User: What chemical problem does this site on the DUF559 domain-containing protein from Sphingomonadales pose for a nanobody?

Expert: Its helices and strands place greasy side chains among charged ones, so a binder must cover the former while giving the latter polar partners. All structures and binding outcomes here come from computation, not measurement.

User: The target sequence is: MKRARYMRKNMTLPEVLLWQQIKGKKPKFRKQYPIGDYVVDFACTAARLLVEIDGKAHDMGDNPQRDIARQQLLEAKGWSVLRIPASEVLADPSAIAEGLLRKVSDQ

The starting nanobody, our first template, is: QVQLVESGGGLVQVGGSLRLSCVVSGSDGDIIVAGWYRQAPGKRREMVADIFVGGFTHYAGSVKGRFTISRDNAKKTSYLQMNNVKPEDTGVYYCRLFSRDSYWGQGTQVTVSS

Predicted starting complex, target first:
Amino acid sequence: MKRARYMRKNMTLPEVLLWQQIKGKKPKFRKQYPIGDYVVDFACTAARLLVEIDGKAHDMGDNPQRDIARQQLLEAKGWSVLRIPASEVLADPSAIAEGLLRKVSDQ
Amino acid sequence: QVQLVESGGGLVQVGGSLRLSCVVSGSDGDIIVAGWYRQAPGKRREMVADIFVGGFTHYAGSVKGRFTISRDNAKKTSYLQMNNVKPEDTGVYYCRLFSRDSYWGQGTQVTVSS
Repeated sequence: MKRARYMRKNMTLPEVLLWQQIKGKKPKFRKQYPIGDYVVDFACTAARLLVEIDGKAHDMGDNPQRDIARQQLLEAKGWSVLRIPASEVLADPSAIAEGLLRKVSDQ
Repeated sequence: QVQLVESGGGLVQVGGSLRLSCVVSGSDGDIIVAGWYRQAPGKRREMVADIFVGGFTHYAGSVKGRFTISRDNAKKTSYLQMNNVKPEDTGVYYCRLFSRDSYWGQGTQVTVSS
């Protein structure tokens, strides 16, 4: 018997660290936000900001063409897309979170 | 207290280049994000570029490939290099800083003329 498994059910370490800093704050962020055929790492709908954490996980291939097309689609729908290197989140997740929260508060 | 001083604004011809500077005086902690925003007459202030503490950058689609944000941590200065400017780049450019608090500069006018 085979159970279906969905991608993005478990967050990576950088995603967990960032989420722990932004969850419950205002403006509200949502994790693993579905949009079209994609699930983005975080979203602030009030600011129309999508956040992706770019990792060099061993199993993540570089697919720049697919990443470009995905970002262009999201931007065409009126979203701003911010890509944050996983290494930056790991180095100082509270600083990244503070920058995000302040950026989305000042609209 | 922290103060931001922009410089480098002025008149520039279409297709030309201009470099804006933002010098930070004072300190309330580490600079987490430095940025540039702009406001054209009758429009909302919009993000142009951000640079985060680790050096990664984020650009508005309208300036990607033409503008470059950078910073010099030793001089506590952020820069916006504006290349191949267009009439729609005309506006007041504000530097912005996120450290312990958030701060705005007073703005510098950029006018693109044909």

Numbering is sequential along each chain, with no antibody scheme, and swaps are always in the nanobody. What about serine in place of Ile32, arginine in place of His58 and threonine in place of Asp101?

Expert: Ile32 rests against target Glu98, and Asp101 grazes target Arg102. His58 lies on target Val81 and Leu82, hydrogen-bonding to the Val81 backbone. The mutant is predicted to impair binding. No reliable binding arrangement emerges, and the three swaps cannot be judged separately.

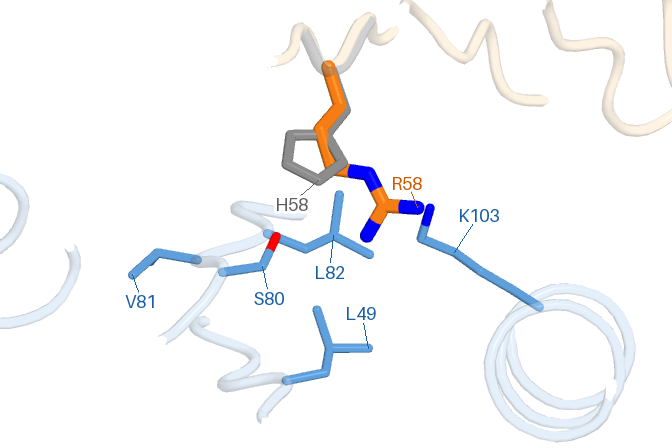
Arginine (new, orange) in place of His58 (old, gray), overlaid on the template's pose near target Val81 and Leu82 (blue). Only one of the repeated predictions is pictured each time, with dashes for its possible hydrogen bonds; the text follows the consensus of the predictions, so the two can differ.

User: And tyrosine in place of Phe52, alone?

Expert: Phe52, in CDR2, leans on target Leu82. This swap is predicted to be damaging, leaving the complex uncertain. The added hydroxyl may find no partner in greasy surroundings.

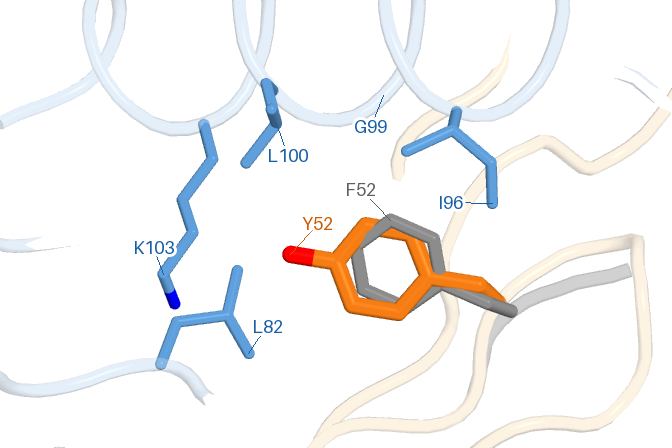
Tyrosine in place of Phe52, near target Leu82 and Ile96.

User: What of glycine in place of Phe56 and tyrosine in place of Arg100?

Expert: Phe56, also in CDR2, covers target Ile84, Pro85 and Glu88, while the backbone of Arg100 in CDR3 hydrogen-bonds to target Arg102. Together the swaps are predicted to impair binding. The mutant finds no definite placement, perhaps because glycine leaves that patch bare.

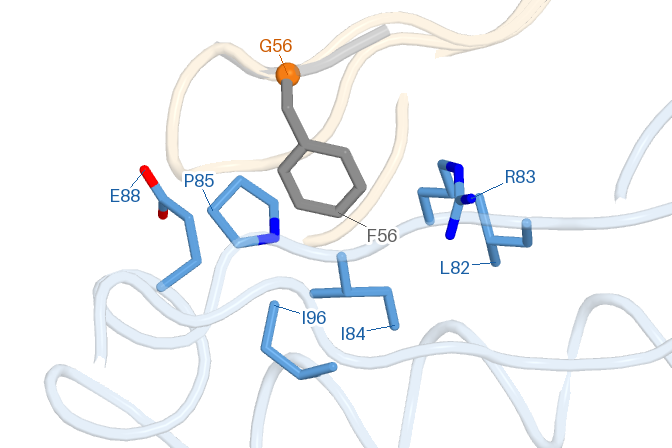
Glycine in place of Phe56, overlaid near target Ile84, Pro85 and Glu88.

User: Suppose we put leucine in place of Phe56, asparagine in place of Arg100 and valine in place of Ser102?

Expert: The first two have the contacts just described, and Ser102 makes no lasting contact. This set is predicted to be damaging. With no trustworthy complex, one can only suspect that leucine, though greasy, is a poor substitute for a flat ring.

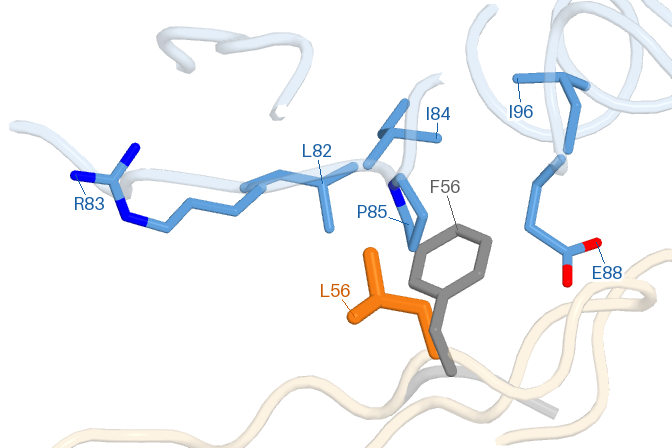
Leucine in place of Phe56, overlaid near target Ile84 and Pro85.

User: How about proline in place of Gly54, threonine in place of Arg96 and tyrosine in place of Phe98?

Expert: Gly54 brushes target Glu88, Arg96 forms a salt bridge with target Asp106, and Phe98 lies along target Arg102 and Lys103. The combination is predicted to impair binding, and its docking is unresolved. Threonine cannot make that salt bridge, and proline may strain the loop.

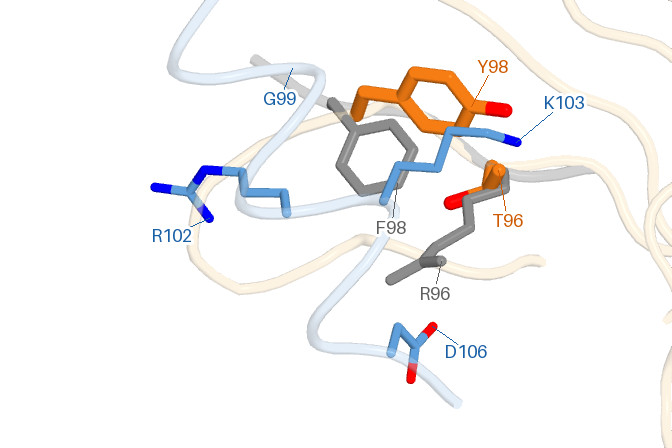
Tyrosine in place of Phe98 and threonine in place of Arg96, overlaid near target Lys103 and Asp106.

User: What happens with tryptophan in place of Ile32, glutamate in place of Asp50 and glutamine in place of Phe56?

Expert: Ile32 meets target Glu98, Asp50 pairs with the charge of target Lys103, and Phe56 covers the patch around target Pro85. These swaps are predicted to be damaging. No clear complex forms. Glutamate keeps the charge but lengthens its reach, and either other swap could also disturb the packing.

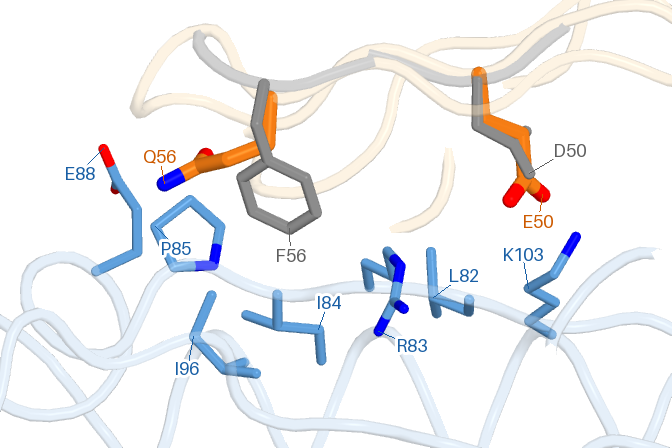
Glutamine in place of Phe56 and glutamate in place of Asp50, overlaid near target Pro85 and Lys103.

User: And leucine in place of Phe52, with asparagine in place of both Arg96 and Ser99?

Expert: Phe52 touches target Leu82, Arg96 bridges to target Asp106, and Ser99 skims target Arg102. The mutant is predicted to impair binding. Its position is uncertain, plausibly because it gives up both a ring and a charge pair.

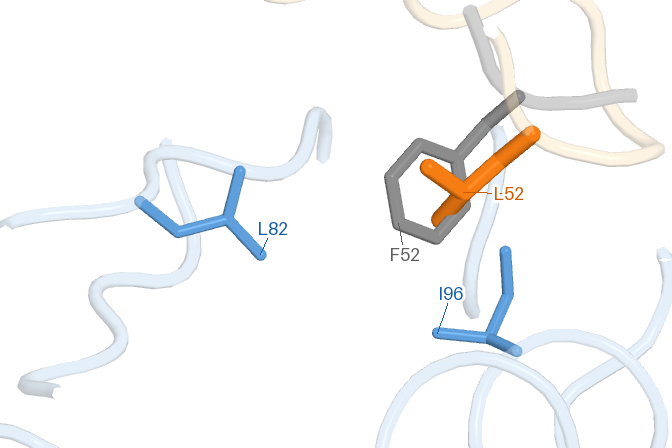
Leucine in place of Phe52, near target Leu82 and Ile96.

User: What about lysine in place of Phe56 and glutamate in place of Asp101?

Expert: Phe56 reaches target Glu88 as well as Ile84 and Pro85, while Asp101 hardly meets target Arg102. The pair is predicted to be damaging and gives no dependable structure. Lysine could in principle pair with Glu88, but may cover the nonpolar residues poorly.

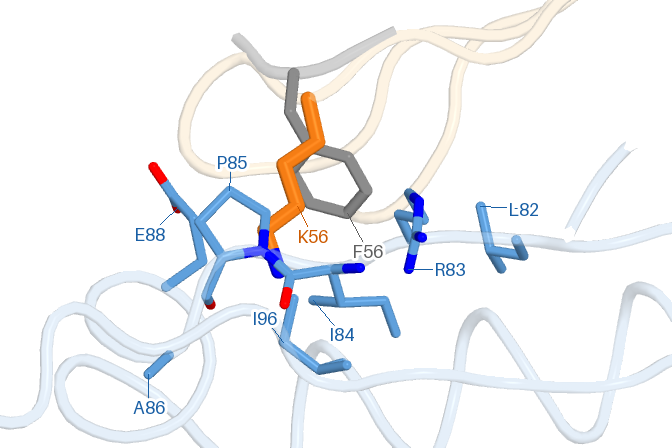
Lysine in place of Phe56, overlaid near target Pro85 and Glu88.

User: How does tyrosine in place of Ser102 fare alone?

Expert: This CDR3 serine has no steady partner on the target. Replacing it is predicted to impair binding, with no convincing complex. The contacts do not explain why.

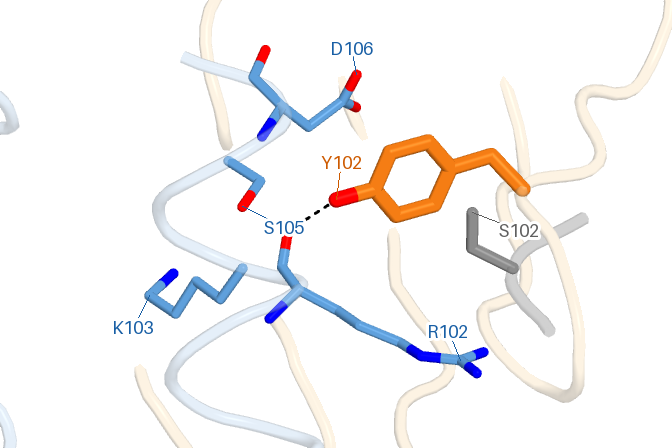
Tyrosine in place of nanobody Ser102, near target Arg102 and Asp106.

User: Consider glutamine in place of Asp50, lysine in place of Gly54 and asparagine in place of Phe56.

Expert: Asp50 holds target Lys103, and the other two border target Glu88, Gly54 only lightly. The trio is predicted to be damaging. It has no settled placement, and losing either the negative charge or the ring could account for that.

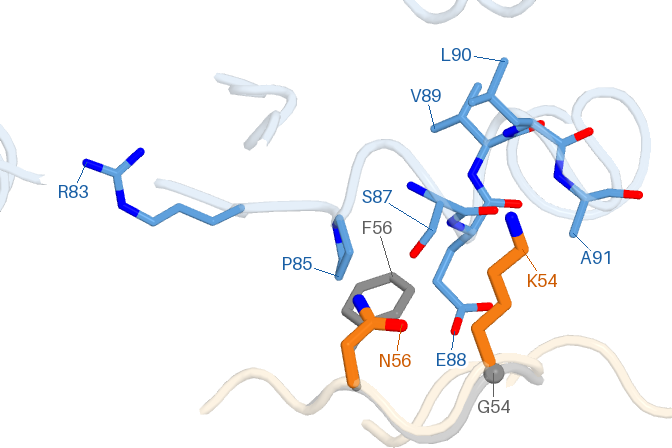
Asparagine in place of Phe56 and lysine in place of Gly54, overlaid near target Pro85 and Glu88.

User: What about tyrosine in place of Phe56, tryptophan in place of Phe98 and histidine in place of Ser99?

Expert: Phe56 sits on the target's Pro85 patch, Phe98 on target Arg102 and Lys103, and Ser99 just reaches Arg102. This mutant is predicted to impair binding, its docking again undefined. Both sites stay aromatic, so rings alone seem insufficient, though histidine could be responsible.

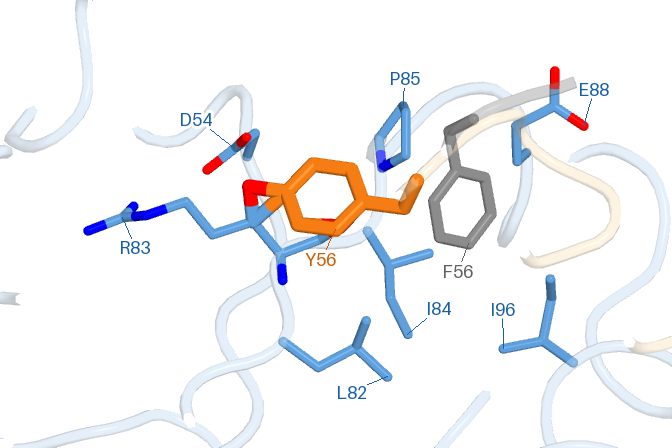
Tyrosine in place of Phe56, near target Ile84, Pro85 and Glu88.

User: And asparagine in place of His58 with glycine in place of Asp101?

Expert: His58 contacts target Val81 and Leu82, with a hydrogen bond to the Val81 backbone, and Asp101 grazes target Arg102. The pair is predicted to be advantageous and becomes the template.

Asn58 keeps the Leu82 contact and bonds instead to the backbone of target Arg83, while Gly101 still only grazes Arg102. In the framework, the Gly61 backbone gains a hydrogen bond to target Gln72, and Lys64 gains one to target Gln71. A compact amide may seat the nanobody better against the strand, but neither swap is isolated.

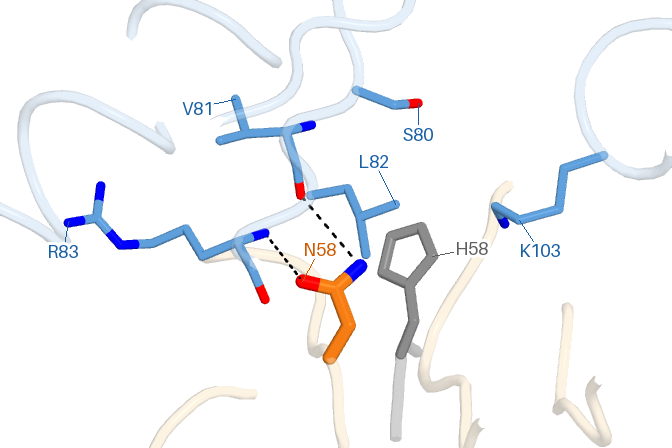
Asparagine in place of His58, near target Val81, Leu82 and Arg83.

User: From there, what of methionine in place of Val53 and phenylalanine in place of Asn58?

Expert: Val53 only brushes target Ala95, whereas Asn58 touches target Leu82 and bonds to the Arg83 backbone. These swaps are predicted to impair binding severely. No credible complex remains. Phenylalanine's side chain cannot make that hydrogen bond, although methionine may contribute too.

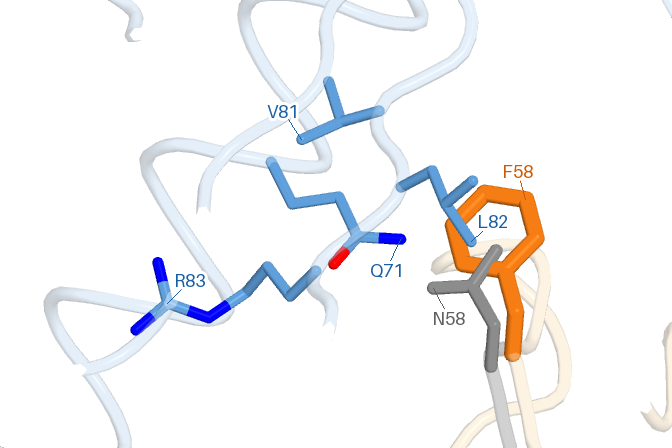
Phenylalanine in place of Asn58, near target Leu82 and Arg83.

User: How about isoleucine in place of Phe52, tyrosine in place of Gly54 and alanine in place of Ser99?

Expert: In this template Phe52 contacts target Leu82, Gly99 and Lys103. Gly54 skims target Glu88, and the Ser99 backbone bonds to target Arg102. The mutant is predicted to be highly damaging, with no firm placement. Isoleucine may underfill the ring's space, or tyrosine may crowd the loop.

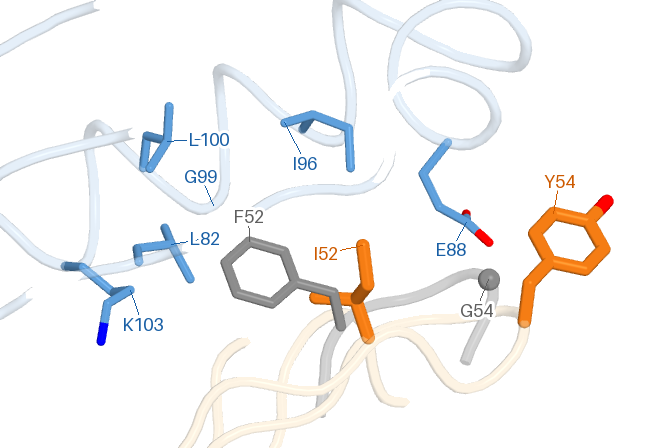
Isoleucine in place of Phe52 and tyrosine in place of Gly54, overlaid near target Leu82 and Glu88.

User: And tryptophan in place of Phe52, alone?

Expert: Phe52 spans target Leu82 on a strand and Gly99 and Lys103 on a helix. This swap is predicted to improve binding greatly and is carried into the template.

Trp52 keeps those contacts and adds target Ile96 and Leu100. The nanobody's Gly101 backbone gains a hydrogen bond to target Arg102, while its Val33 loses contact with target Gly99. The broader ring probably fills a greasy hollow between strand and helix, which would suit neither tyrosine's hydroxyl nor the smaller leucine and isoleucine.

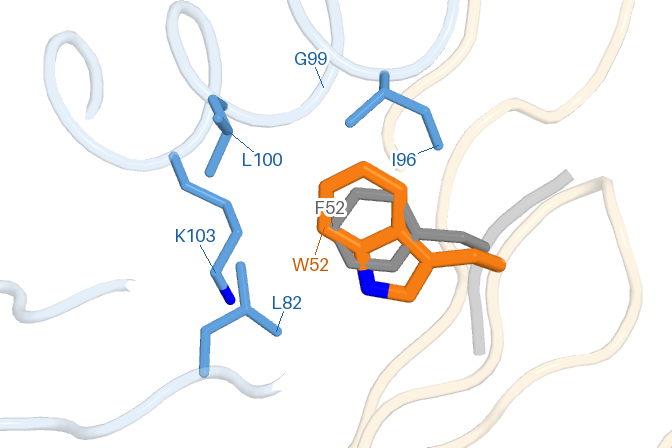
Tryptophan in place of Phe52, among target Leu82, Ile96, Gly99, Leu100 and Lys103.

User: What about arginine in place of Asp30, tyrosine in place of Phe98 and aspartate in place of Arg100?

Expert: Asp30, in CDR1, has no steady contact. Phe98 lies along target Arg102 and Lys103, and the Arg100 backbone bonds to Arg102. The combination is predicted to be advantageous and becomes the template.

Arg30 forms a salt bridge with target Asp92. Tyr98 keeps the ring's contacts and also touches and hydrogen-bonds to target Asp106, while Asp100 only grazes Arg102. New partners for two acidic residues may explain the gain, but the swaps share the credit. Tyr98 also appears in an earlier, unfavorable mutant, so its context probably matters.

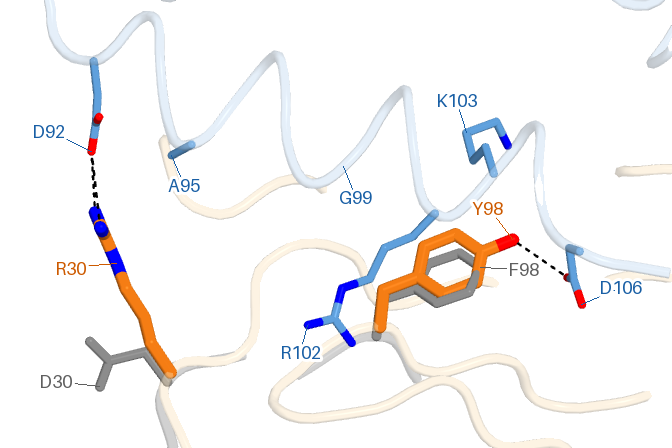
Tyrosine in place of Phe98 and arginine in place of Asp30, near target Asp106 and Asp92.

User: Which design is best overall?

Expert: That latest template, predicted to bind far better than the start, with a confidently modelled interface: QVQLVESGGGLVQVGGSLRLSCVVSGSDGRIIVAGWYRQAPGKRREMVADIWVGGFTNYAGSVKGRFTISRDNAKKTSYLQMNNVKPEDTGVYYCRLYSDGSYWGQGTQVTVSS

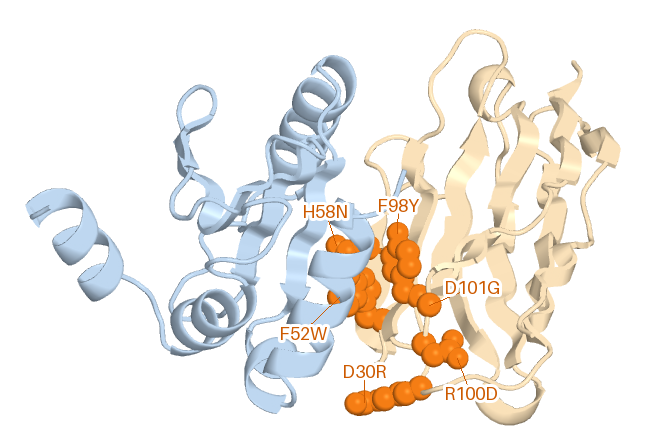
The final complex, with the target pale blue, the nanobody pale orange and side chains that differ from the start as orange spheres.

User: So what does this target want from a binder?

Expert: The predictions favor a broad aromatic side chain at nanobody position 52, against target Leu82, Ile96 and Leu100. Tryptophan there is the only gain traced to a single swap. They also favor Phe56 over target Ile84 and Pro85, and a compact hydrogen-bonding residue at 58 beside the strand.

Around this core, the preferred design matches charges: Arg30 with target Asp92, Asp50 with target Lys103, and Arg96 and the hydroxyl of Tyr98 with target Asp106. The CDR3 backbone holds target Arg102, and the framework bonds to target Gln71 and Gln72.

The predictions argue against tyrosine at 52 or 102. Less directly, since other swaps accompany these, they disfavor aliphatic residues at 52, bulky ones at 58, replacing Gly54 or Phe56, and disturbing the salt bridges at 50 and 96.